# Side-chain replacements in a minibinder against a Streptomycetaceae helix-turn-helix domain protein

Target (possibly one domain of the protein): MASQRKDHLPSETHLTDPRALRAYTHPTRMTLVGLLRARGPFTATQAAELTGESVASCSYHLRMLAKYGLVEQAGGGQGREKPWRATAAYTVWPDHSDDPDVAAASAALSTAVAEHYFERVTRAIETRHTLPLEWQEAEQFGDSLVYLTAEELTELREQMLELVSRFEVRNADPALRPEGARLVEVLRIAFAARSGPGSAADTTDSHDTTTSDDTSSPADTTASADTTASADTTASDDTSSPGGTSSPADAGGGT

Starting binder: SYRLSPESREKIRRVRQRWREFRERQRRAGADGPDGADDALEFLAEYMRAALRIFRNDMEAQQ

Predicted structure:
Amino acid sequence: MASQRKDHLPSETHLTDPRALRAYTHPTRMTLVGLLRARGPFTATQAAELTGESVASCSYHLRMLAKYGLVEQAGGGQGREKPWRATAAYTVWPDHSDDPDVAAASAALSTAVAEHYFERVTRAIETRHTLPLEWQEAEQFGDSLVYLTAEELTELREQMLELVSRFEVRNADPALRPEGARLVEVLRIAFAARSGPGSAADTTDSHDTTTSDDTSSPADTTASADTTASADTTASDDTSSPGGTSSPADAGGGT
Amino acid sequence: SYRLSPESREKIRRVRQRWREFRERQRRAGADGPDGADDALEFLAEYMRAALRIFRNDMEAQQ
């Protein structure tokens, strides 16, 4: 029962076992962990209502997550069904590994998380109009392109986390939530561009992400990489050149 | 407040669908390993920027 964790530090679950990484990569399991962090604790029946999955499916996934320490059953609740809760506020996994199995599982998880963000962002844009005006005005969607050193990028990353982390105590304690508060998703994504503007000195082979250059490009309708952000915080990216520098397609268009 | 036009909503849905089709083709081709995951991440950024551009262009057109 008694937790020995410090109350003011964000808690993290570290996934280093390839089996745990693969268990977390499942779309339903990622969704359940996110929901438990934001709205838990809840039972498998409540999970089914929130996800649209069957109770049996949610119960199975919750037990798989518990096997690797991502969730746990909490005490209490009415009847025989015990609620579940997330064991930590964040999941952390390796960026790279000399172990090929860990590397593959980590890469697959990173891709699945990025796909999850992409679908959530595009859904939020499509449905933005359903919010009250003041919320529409507070939301931000966009990106920036800036020149930074690696040290400056590290500092930026740390500052973004600090700005958000002071609100995280409200997740566990609804009494700390001001009237009118809504759950807000904050995505923190910043990465070096692979074929940035003016990087002609980036020689050598881009590992071409494509032998066929373009039909696999996501922006079949019109590829343009140049985005000049104003107040937006979405990931910056100018890989509009098809995954590399092999084609002059939209390279250099616009900013 | 404003509402994304029906045309722009359809463009965003199409961007998502094209991403899903790309990932399905990649999976069928057996590119599930680390190299395939790296390739997918490189292209996902292009899909995200396309969606943001559709949104920005729609906002400008409604002014």

The site consisted of a helical stretch of the target around Phe118 and a loop carrying Phe141 to Asp143. The 63-residue binder met it with an N-terminal loop and two helices: helix 1 brought hydrophobic and charged side chains, and helix 2 mainly hydrophobic ones. All structures and binding effects here were computed, and only experiments could confirm them. Each mutant was compared with the reference, the best design up to that point.

## R16Y/R23K

Predicted binding was weaker with R16Y/R23K. In binder helix 1, Arg16 had hydrogen-bonded to target Thr122 and formed a salt bridge with Glu126, while Arg23 had paired with Glu115. Tyrosine removes a charge and lysine offers fewer hydrogen bonds, possibly loosening these links, but the mutant could not be placed reliably.

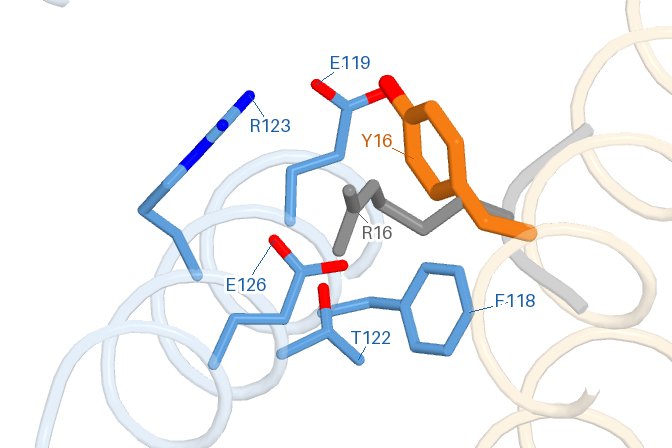
R16Y overlaid on the earlier pose near target Thr122 and Glu126, with the old side chain gray, the new one orange and target residues blue. In every panel, a dashed line is a polar contact in that particular model; the description keeps to bonds found in a majority of the models.

## A37V/L41V/L44E/A45H

A37V/L41V/L44E/A45H was inferior by the score. Along binder helix 2, Ala37 had rested on target Ala107, Leu41 on Thr111, and Leu44 on Ala114, Glu115 and Phe118; Ala45 only grazed Phe191. No dependable pose emerged. A carboxylate beside target Glu115 and Phe118 was one plausible liability, though valine also favors helices poorly.

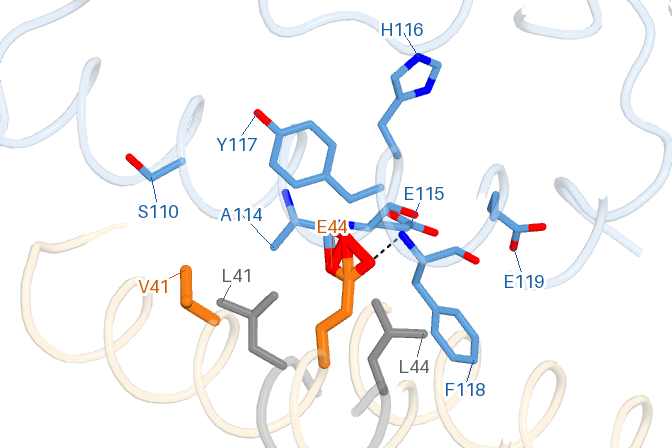
L44E and L41V near target Ser110, Ala114, Glu115 and Phe118.

## S1Q/R25M/L52A/R53E

By the model, S1Q/R25M/L52A/R53E was less likely to bind. Binder Ser1 had touched target Leu133 and Leu52 had covered Phe141 and Gly142, whereas Arg25 and Arg53 made little or no contact. Alanine at 52 may have left the target loop uncovered, although the mutant's position was too uncertain to tell.

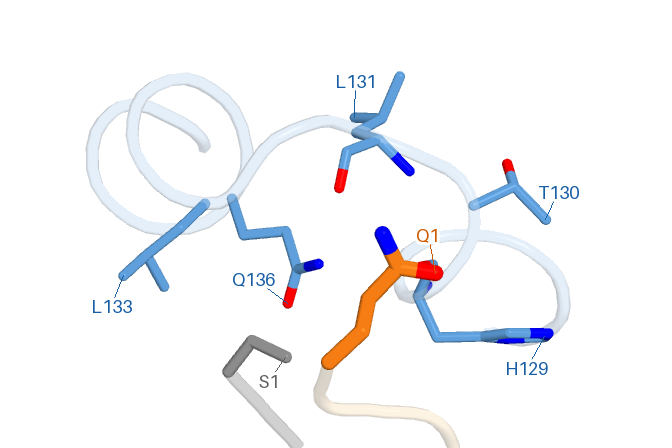
S1Q overlaid on the earlier pose near target His129, Leu133 and Gln136.

## I12F/R49Q

I12F/R49Q was expected to enhance affinity and became the reference. In binder helix 1, Phe12 met the same target residues as isoleucine had: Thr122, Ile125 and Glu126. Gln49, like the arginine before it, only brushed Asp143. As the pose shifted, binder Leu52 reached target Asp143 and Arg16 stopped packing against Glu119. These contacts did not clearly explain the gain.

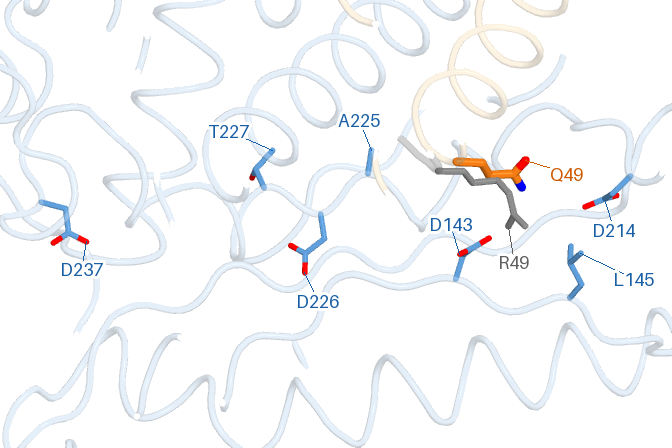
R49Q near target Asp143 and Leu145.

## L4Y/E42Q

With L4Y/E42Q, predicted binding was far weaker. Leu4 in the binder's loop had lain against target Ile125, while Glu42 in helix 2 had scarcely reached Arg194. A bulky, polar-tipped ring may have fitted poorly at Ile125, or the lost charge may have mattered; no reliable pose was available to decide.

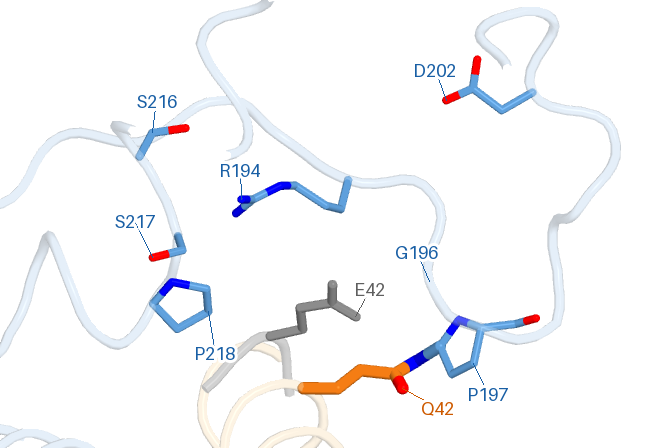
E42Q near target Arg194, Gly196 and Pro197.

## Y47M

The single replacement Y47M was superior by the score and was carried forward. This helix 2 position of the binder packed against target Phe118 both before and after, although the pose moved. Flexible methionine may have fitted the target's ring better than rigid tyrosine, but the contacts alone did not show why.

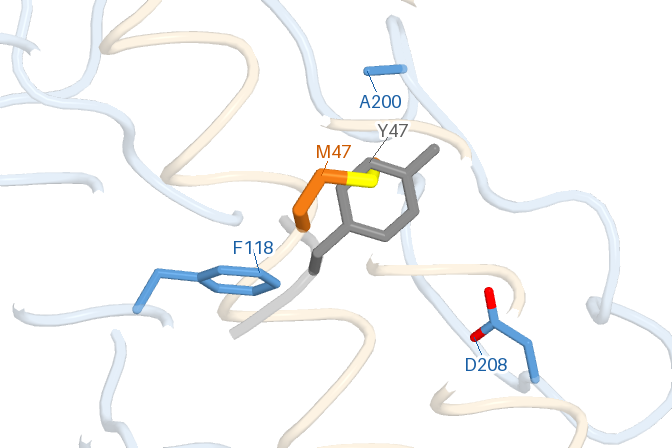
Y47M beside target Phe118.

## D35A/L52F

Predicted binding grew stronger with D35A/L52F, and both replacements were kept. Binder Leu52 had touched target Phe141 and Asp143; in the shifted pose, Phe52 also reached Val121, Ile125 and Gly142. The broad ring seemed to bridge the target's helix and loop, even as binder Arg16 drew near the like-charged target Arg123. Position 35 made no lasting contact, but alanine could have helped by stabilizing helix 2.

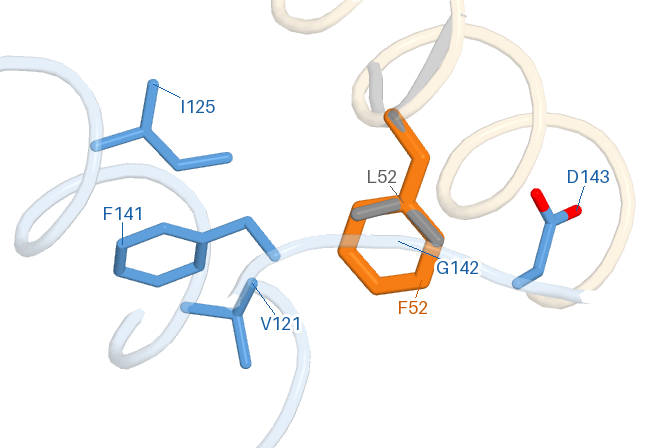
L52F among target Val121, Ile125 and Phe141 to Asp143, with the old binder overlaid on the new pose.

## E46L/F52M

E46L/F52M was expected to reduce affinity. Binder Met52 only skimmed target Val121 and Gly142, giving up the ring's packing on Ile125, Phe141 and Asp143. Leu46 added just a faint touch on target Thr215, where glutamate had no steady partner. The thinner side chain at 52 was the likelier cause.

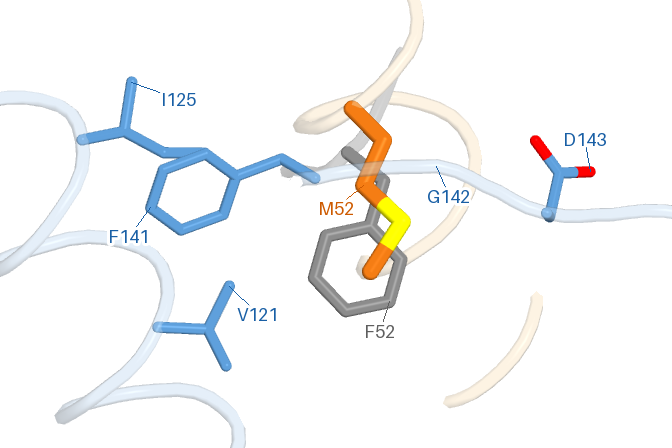
F52M near target Val121, Ile125 and Phe141 to Asp143.

## L4M/A37I

The L4M/A37I mutant was less likely to bind, by the model. Binder Met4 kept leucine's contact with target Ile125 and added Glu126, while Ile37 stayed on Ala107 as alanine had. The pose shifted, easing binder Arg16 away from target Arg123. Nothing in these contacts accounted for the decline.

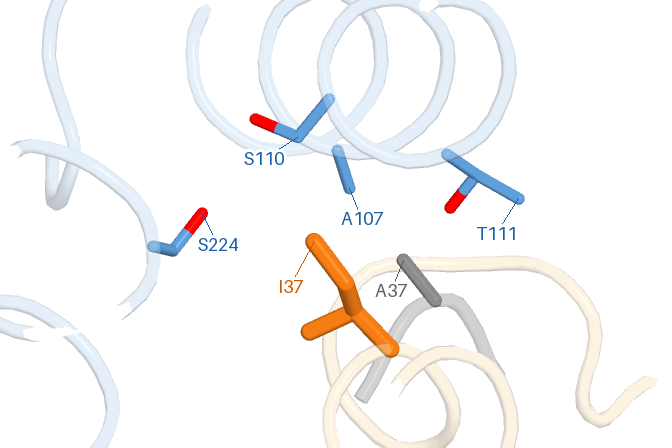
A37I near target Ala107, Ser110 and Thr111.

## F12L/A37R

F12L/A37R left predicted binding about the same, so the reference stood. Binder Leu12 retained target Thr122 but lost Ile125 and Glu126. Arg37 still lay on Ala107, and added packing on Ser110 plus a salt bridge and backbone hydrogen bond with target Asp95. Elsewhere, binder Arg16 gained a hydrogen bond to the Thr122 backbone, and Arg23 lost its salt bridge to Glu115. Gains and losses may have canceled, or each may have mattered little.

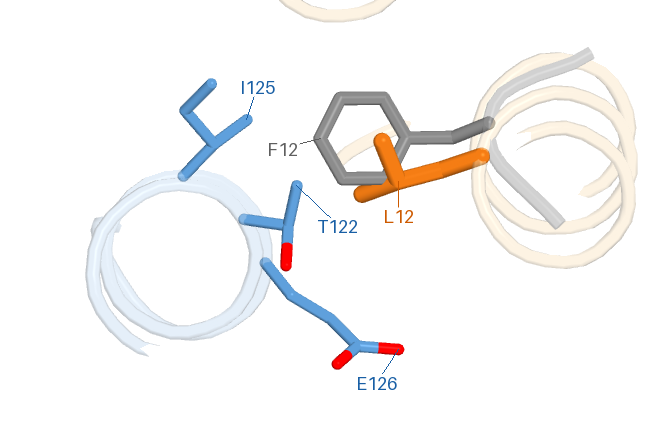
F12L near target Thr122, Ile125 and Glu126.

## K11R/A40E/L44T/M47F

By the score, K11R/A40E/L44T/M47F was greatly inferior. Binder Leu44 and Met47 had both packed against target Phe118, with Leu44 also on Ala114; Ala40 had grazed Thr111, and Lys11 had no regular partner. The model could not settle on a pose. A small polar residue at 44 and a stiff ring at 47 might each have spoiled the fit around Phe118.

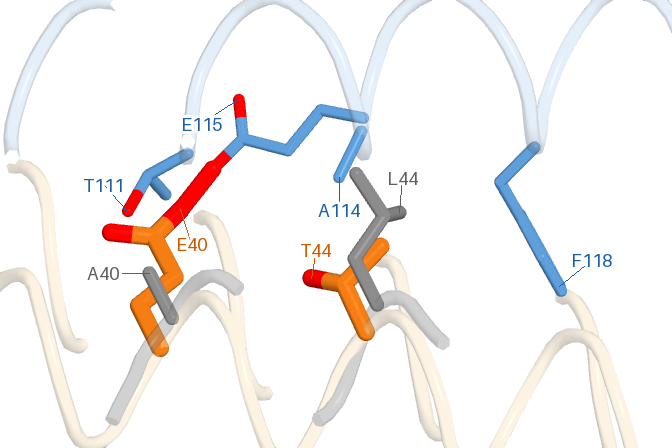
L44T and A40E near target Thr111, Ala114, Glu115 and Phe118.

## W19Y/M48F/Q49R/A51V

W19Y/M48F/Q49R/A51V was more likely to bind, by the model, and became the reference. Binder Phe48 added target Tyr117 to methionine's partners, Phe118 and Val121. Val51 packed against Phe118 and Thr122, where alanine had only brushed Thr122. Tyr19 kept tryptophan's hydrogen bond to target Glu115 but left Phe118, and the restored Arg49 still hardly reached Asp143. Binder Leu44 also regained contact with Glu115. Fuller hydrophobic packing plausibly helped, though no replacement could be credited alone.

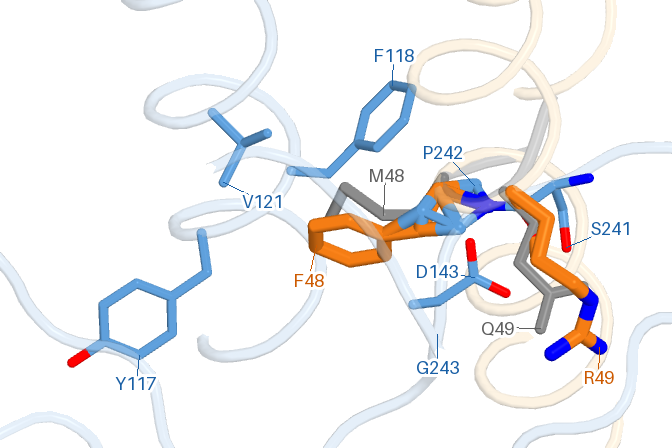
M48F and Q49R near target Tyr117, Phe118, Val121 and Asp143, with the old binder overlaid on the new pose.

## R18F/Y19W/R23H/M47F

R18F/Y19W/R23H/M47F was expected to reduce affinity sharply. Binder Tyr19 and Arg23 had both engaged target Glu115, Met47 had rested on Phe118, and Arg18 had no stable contact. The mutant's placement was unreliable, but histidine, shorter and mostly neutral, probably could not replace the arginine salt bridge. Phe47 was another suspect, whereas Trp19 had been accommodated in earlier references.

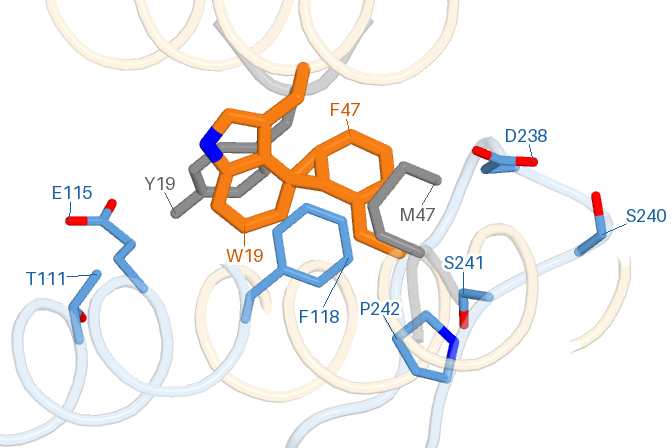
Y19W and M47F overlaid on the earlier pose near target Glu115 and Phe118.

## F12L

On its own, F12L was about equal by the score and was not adopted. Binder Leu12 held target Glu126 but lost Thr122 and Ile125, and the shifted pose broke the hydrogen bond from binder Ser1 to target Gln136. The ring's wider packing apparently added little in this background.

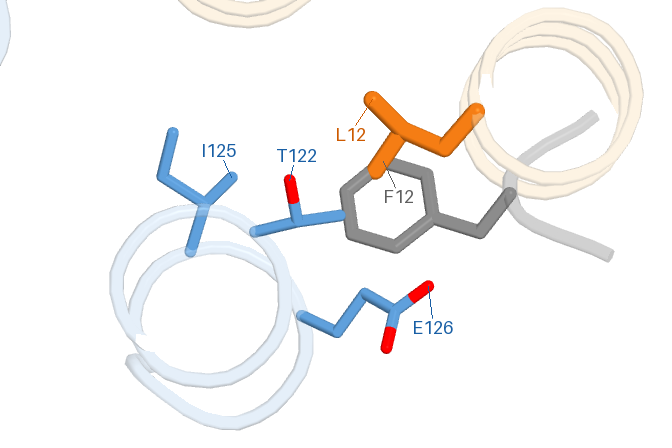
F12L beside target Thr122, Ile125 and Glu126.

## F52V/F55Y

For F52V/F55Y, predicted binding was weaker. Of the ring's former partners, binder Val52 kept only target Gly142. Tyr55 preserved phenylalanine's packing on target Ile125, Arg128 and Phe141 and added a hydrogen bond to Arg128, while target Gln136 exchanged its bond with binder Ser1 for a backbone hydrogen bond with Tyr2. The new polar contacts apparently did not offset the packing lost at 52.

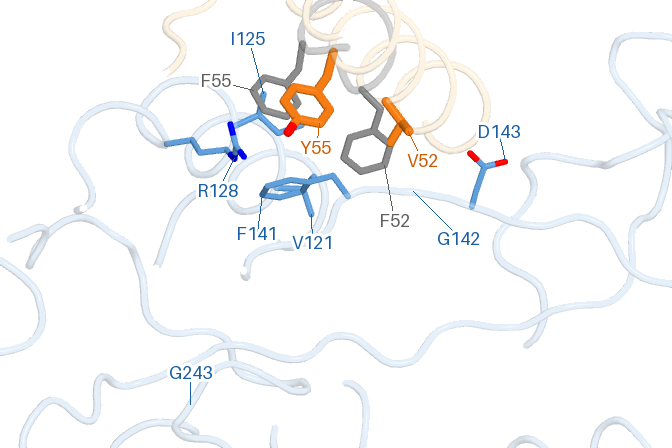
F52V and F55Y near target Val121, Ile125, Arg128 and Phe141.

## The resulting design and what the target wants

The best design carried I12F/W19Y/D35A/Y47M/M48F/A51V/L52F, with position 49 back at arginine. Its predicted binding was far stronger than the starting binder's, and its interface was modelled with confidence.

Final binder: SYRLSPESREKFRRVRQRYREFRERQRRAGADGPAGADDALEFLAEMFRAVFRIFRNDMEAQQ

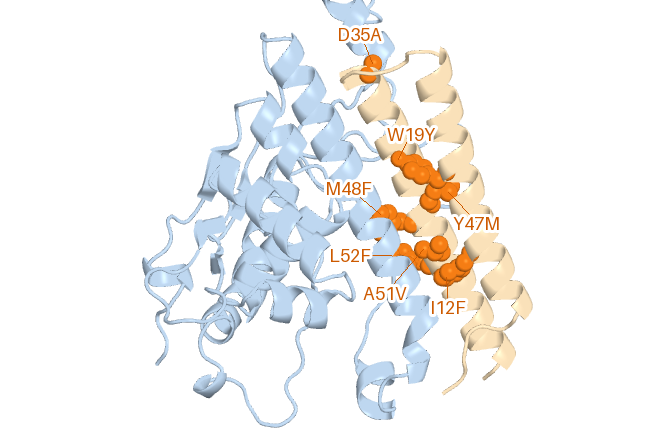
The whole final complex, with the target pale blue, the binder pale orange and side chains that differ from the start as orange spheres.

The predictions favored a continuous hydrophobic face on binder helix 2. Leu44, flexible Met47, aromatic Phe48 and compact Val51 surrounded target Phe118. Phe52 spanned target Val121, Ile125 and the Phe141 loop, with Phe55 alongside and Leu4 also covering Ile125. On helix 1, the favored designs kept Arg16 against target Glu119 and Glu126, and Arg23 and the hydrogen-bond donor Tyr19 against Glu115. Binder position 12 accepted either phenylalanine or leucine.

The predictions argued against smaller side chains at binder position 52, polar ones at 44, aromatic rings at 47, and replacing Leu4, Arg16 or Arg23. Apart from the preference for methionine over tyrosine at 47, these cautions came from combined replacements and remained inferences.